Researcher: A glutamate on one of the target's helices sits cradled by our nanobody's CDR3 loop. The target is a GCN5 N-acetyltransferase from Paenibacillaceae.

Target sequence: MSSLHYFPMTEDYASIIAKWTYDEPYSLYSMDGDEDTIAEFMNGDYFYALDNDNVLIGYICTGNSARVPGGYDIGIYHHDTYIDFGLGLHPEFTGKGMGSGFVTSSLEFIRERYQVTDIQLVVATFNERAIKVYERAGFVKGPLFQSKVGDQDIDFIVMRYSMQA

Starting nanobody: EVQLLESGGGEVQPGGSLRLSCAASGFTISKRDMSWYRQAPGKQREWVSTIYTSGSTDYAESVKGRFTISRDNAKNTLYLQMSSLRAEDTAVYYCAKLSRAGGDSGQSVSSWGQGTLVTVKP

Modeller: That is target E40; numbering runs sequentially along each chain, not by an antibody scheme. All structures and binding effects here are computed, not measured.

Researcher: What does Q107W+S108D do in CDR3?

Modeller: It gives a large predicted loss. Binder Q107 originally rests against target V149, and S108 hydrogen-bonds to the backbone of target S65. The variant cannot be placed reliably, so contacts offer no explanation.

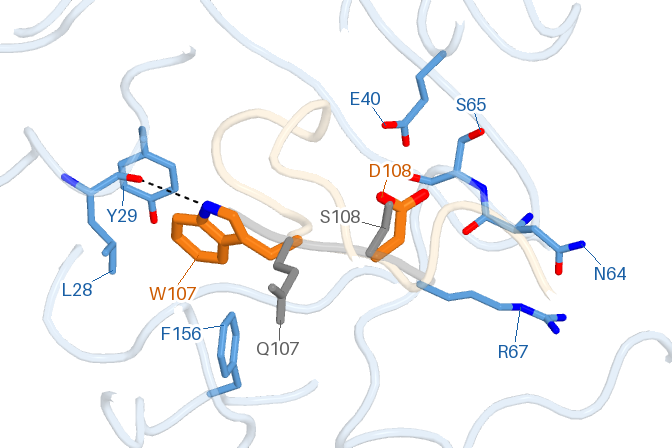
Q107W+S108D near target S65, R67 and F156, with old side chains gray, new ones orange and target residues blue. Throughout, dashed lines are the polar contacts of just the one model drawn; the text follows the consensus of the predictions, so the two can differ.

Researcher: And D104P, mid-loop?

Modeller: It is predicted to be neutral, so the starting design stays. Hydrogen bonds to target Y29, L87 and Y134 give way to nonpolar contact with A66, V68 and V122, perhaps an even trade.

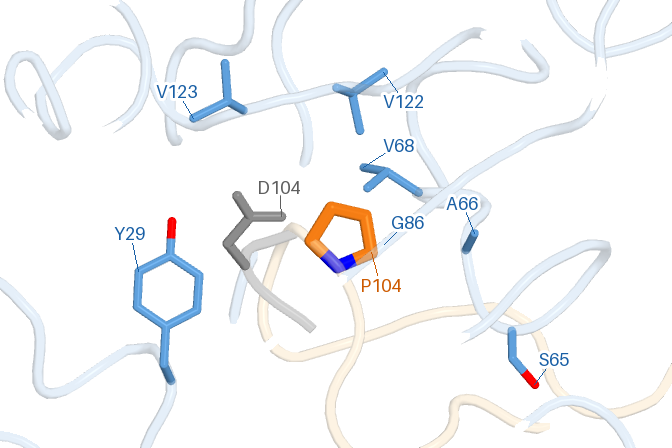
D104P near target A66, V68 and V122.

Researcher: What about K31R+S105H+V109T, spanning CDR1 and CDR3?

Modeller: This is a better predicted binder and becomes the incumbent. Position 31's salt bridge moves from target D34 to D36. Where serine only grazed the target, H105 meets its A66 and V68 and bonds to its S65 backbone. T109 keeps valine's packing and adds hydrogen bonds to target R67 and Y72. Any of the three may contribute.

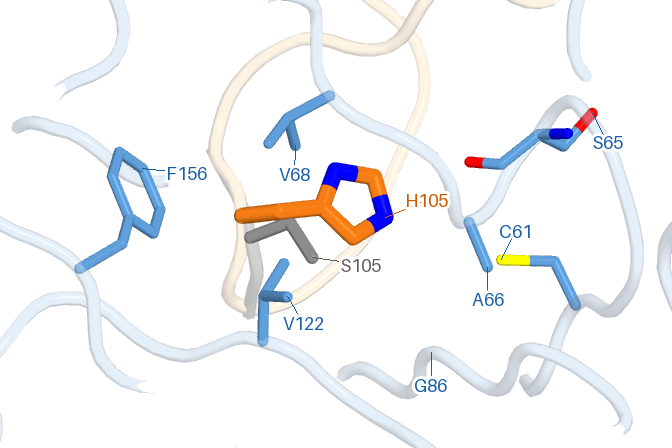
S105H near target S65, A66 and V68.

Researcher: How does A101P+D104P fare in CDR3?

Modeller: It brings a large predicted gain and is carried forward. Position 101 gives up its bonds to target E40 and Y46, while P104 now lies against target Y59, G86 and L87. The prolines may stiffen a favorable loop shape. D104P alone was neutral in the starting design, so A101P or the changed context presumably matters.

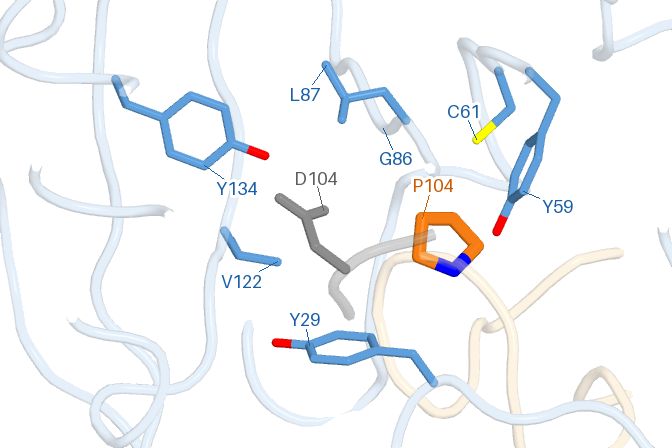
D104P near target Y59, G86 and L87.

Researcher: And the reversions R31K+T109V?

Modeller: They are predicted to diminish binding sharply. Lysine loses arginine's salt bridges to target D34 and D36. Valine still touches target P69 and Y72 but lacks the hydroxyl that bonds to the R67 backbone. Either loss could matter.

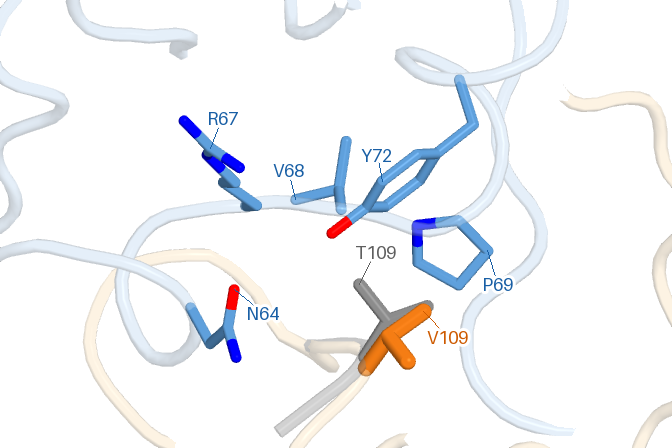
T109V near target R67, P69 and Y72.

Researcher: What of Q107Y+T109V?

Modeller: That is a much poorer predicted binder. Tyrosine spreads over target P69 and K148 through G150 but drops glutamine's bond to the G150 backbone. V109 loses its bonds to target R67. Broader packing apparently cannot compensate.

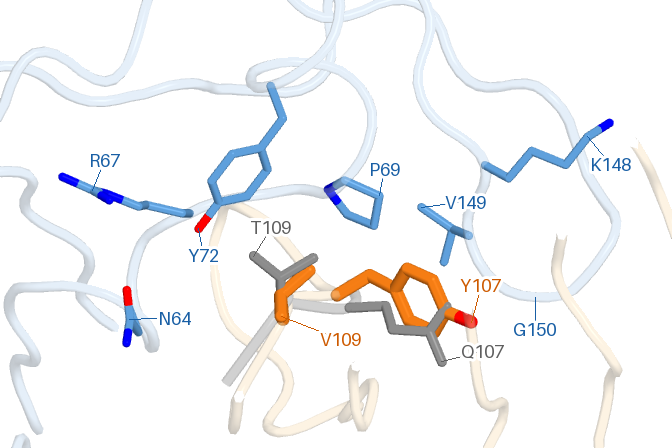
Q107Y+T109V near target R67, P69 and G150.

Researcher: And P101V+S108T, also in CDR3?

Modeller: A large predicted loss follows. V101 reaches target T37, E40, F41 and Y46, and T108 adds target R67 to its S65 contact. However, binder R32 loses its bond to target D36, and binder R100 its bridge to target D32, suggesting a costly rearrangement.

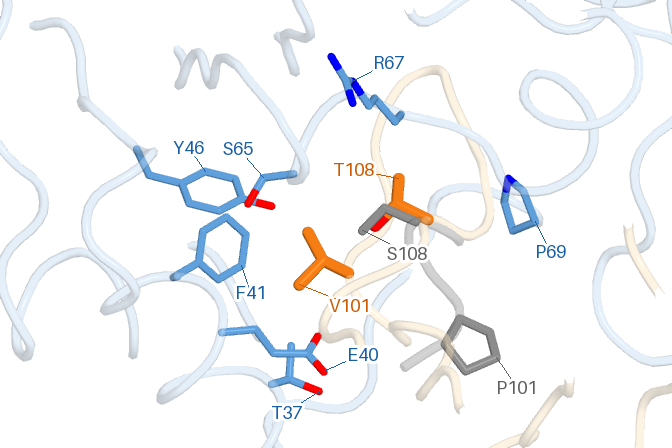
P101V+S108T near target E40, F41, S65 and R67.

Researcher: What does S108Q do alone?

Modeller: It is predicted to be strongly deleterious. Contact with target S65 persists, but binder Y37 leaves target Y72 and binder R100 leaves target D36. The longer side chain may shift how the nanobody sits.

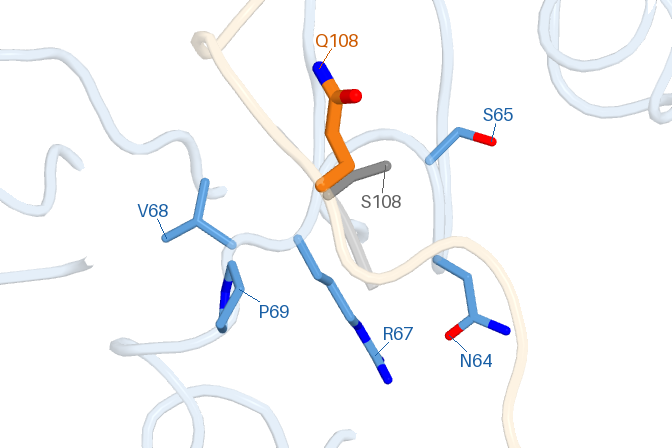
S108Q near target S65 and R67.

Researcher: How about R100T in CDR3?

Modeller: It is predicted to boost binding and joins the incumbent. Arginine's salt bridges to target D32, D34 and D36 vanish, while threonine nestles against D36 and hydrogen-bonds to T37. Even beside this acidic patch, a compact fit may matter more than charge.

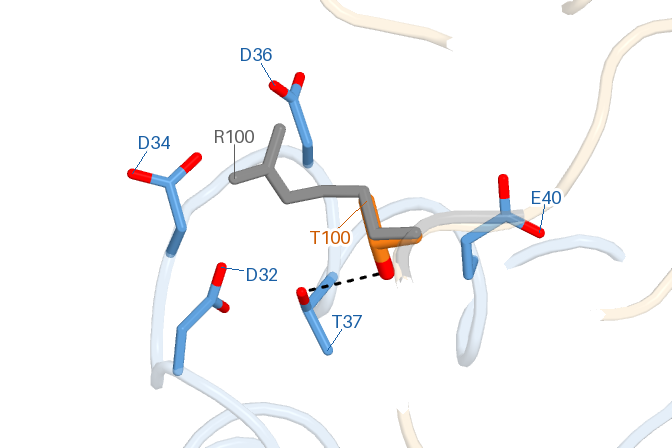
R100T near target D32, D34, D36 and T37.

Researcher: And T100N?

Modeller: The result is a predicted loss. Asparagine keeps the bond to target T37 but not the packing against D36, which suggests that threonine's branched shape is useful.

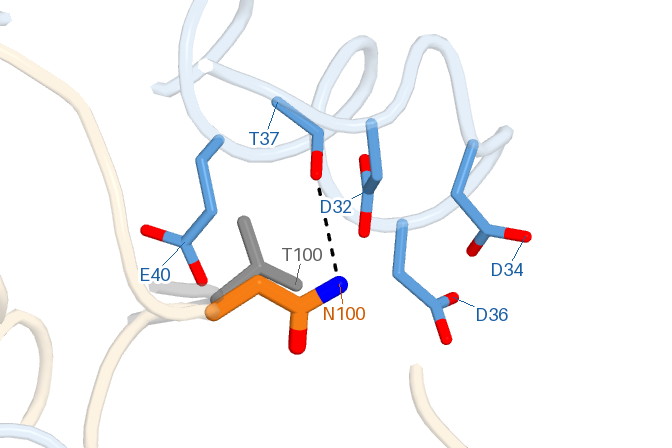
T100N near target D36 and T37.

Researcher: What about S99G, next door?

Modeller: Predicted binding falls steeply. Glycine all but loses serine's contact with target E40, and hydrogen bonds from binder S110 to target E40 and binder T109 to target R67 disappear. Added flexibility may unsettle the loop's base.

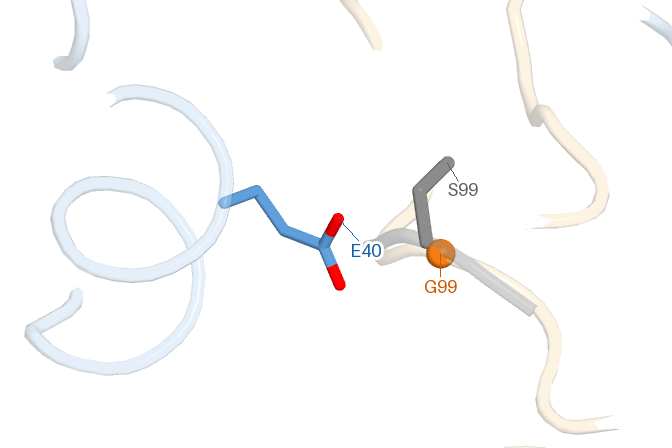
S99G beside target E40.

Researcher: And P104E+G106P, mid-loop?

Modeller: The pair is predicted to be highly deleterious. E104 bonds to target L87 and N127 but gives up proline's contact with Y59 and G86. P106 presses on target L28, V149 and F156, where glycine made little contact. Burying a charge or constraining that backbone could be the cost.

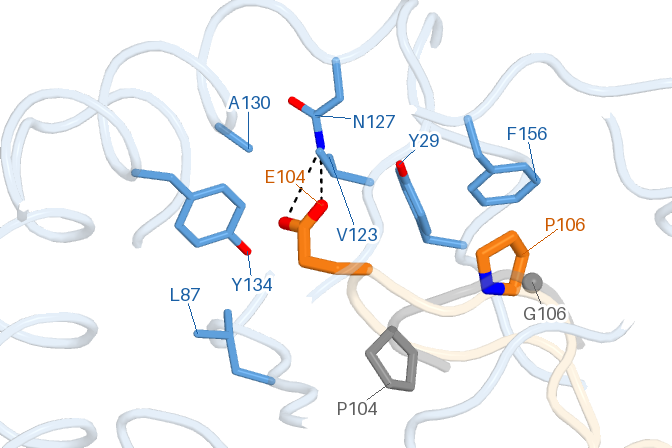
P104E+G106P near target L87, N127 and F156.

Researcher: What does G103A+S110T do in CDR3?

Modeller: It makes a far poorer predicted binder. A103 keeps the backbone bond to target Y29 and adds contact with M31, while T110 loses serine's bond to target E40. Either extra methyl group might crowd the loop.

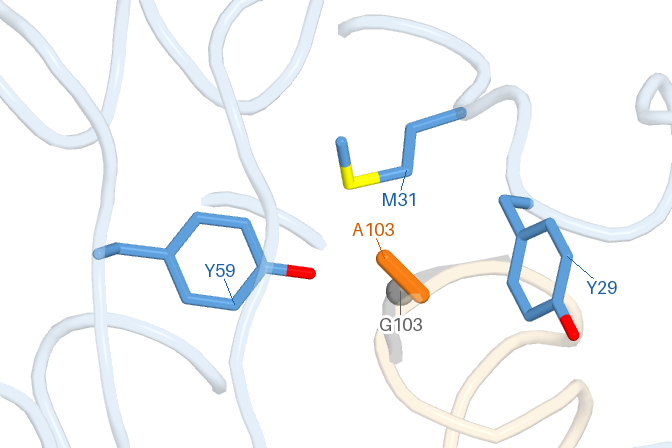
G103A near target Y29, M31 and Y59.

Researcher: And S99Y+T100N?

Modeller: The predicted loss is large. Tyrosine covers target T37 as well as E40, but N100 leaves target D36 and T37, and binder R32 loses its bridge to target E40. T100N alone costs less, so tyrosine's bulk probably adds harm.

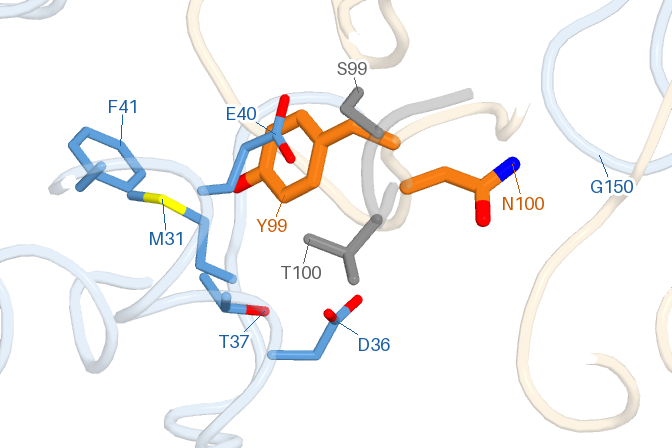
S99Y+T100N near target D36, T37 and E40.

Researcher: What about R31L+D58S+G102Y, across all three CDRs?

Modeller: It is predicted to diminish binding greatly. The mutations remove the charges that pair with target D34, D36 and K148, and put a ring where glycine skims target L28 through M31. No dependable structure emerges, so the cause stays uncertain.

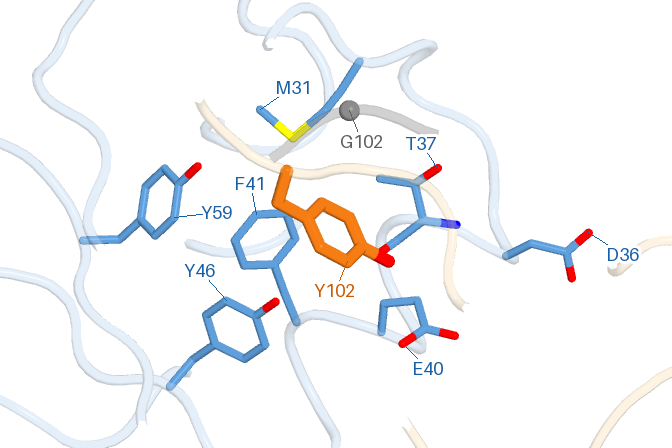
G102Y laid onto the earlier design's pose, near target M31, F41 and Y46.

Researcher: And T100P+H105Q in CDR3?

Modeller: Predicted binding is essentially unchanged, and the incumbent stays. P100 lacks the bond to target T37 but lies against D36, T37 and E40. Q105 keeps histidine's packing and bonds to the backbone of target F85 instead of V122. Both may be adequate substitutes, or their effects may cancel.

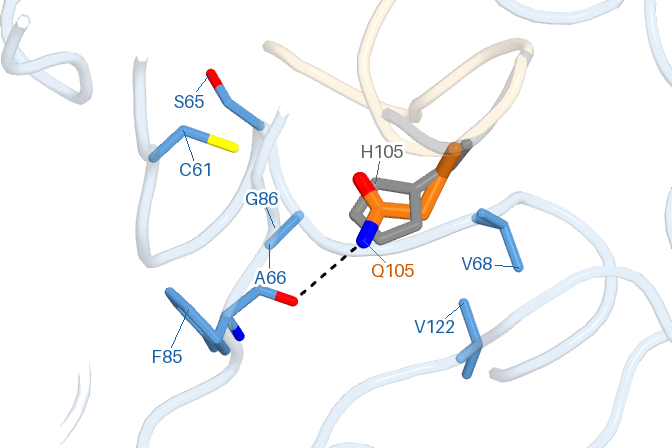
H105Q near target A66, V68, F85 and V122.

Researcher: What does Q107E do?

Modeller: It produces a large predicted loss. Contacts with target V149 and G150 survive, so they do not explain it. Binder Y52 leaves target D151, and binder R32 leaves target E40. The new charge may be unwelcome near acidic D151.

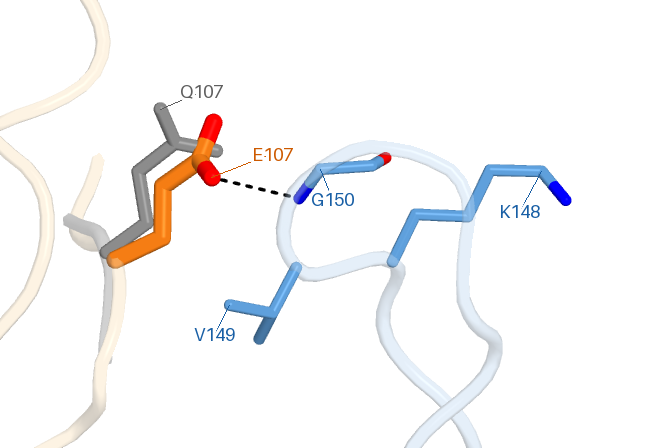
Q107E near target K148, V149 and G150.

Researcher: Which design comes out best overall?

Modeller: The one carrying K31R+R100T+A101P+D104P+S105H+V109T, a far better predicted binder than the start, with a confidently modelled interface.

Final sequence: EVQLLESGGGEVQPGGSLRLSCAASGFTISRRDMSWYRQAPGKQREWVSTIYTSGSTDYAESVKGRFTISRDNAKNTLYLQMSSLRAEDTAVYYCAKLSTPGGPHGQSTSSWGQGTLVTVKP

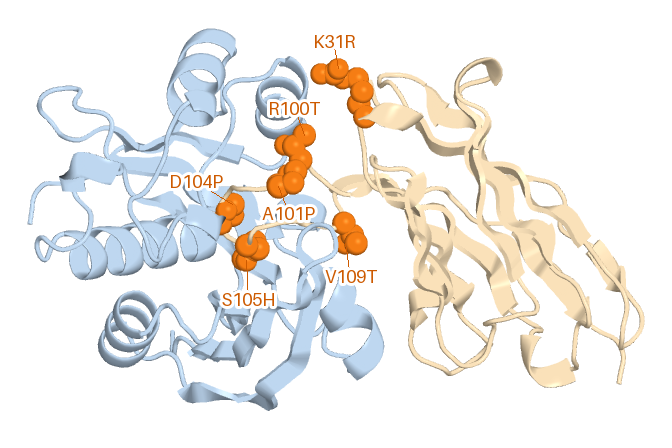
The final complex, with the target pale blue, the binder pale orange and side chains that differ from the start as orange spheres.

Researcher: So what does this target want from a binder?

Modeller: The predictions favor positive charges at binder R31, R32 and K97 facing target D34, D36 and E40, but a compact residue such as threonine at 100. They favor prolines at 101 and 104 together, with P104 against target Y59, G86 and L87. Binder H105, Q107 and T109 each combine packing with a hydrogen bond to the target backbone. Outside CDR3, binder Y37, R45 and W112 surround target Y72, and binder D58 pairs with target K148, though no variant isolates these.

The predictions also favor keeping serines at 99, 108 and 110 and glycines at 102, 103 and 106, although only 99 and 108 are changed singly. They argue against glycine at 99, added bulk at these small positions, and acidic or aromatic residues at 107. New contacts often fail to pay when existing ones are displaced.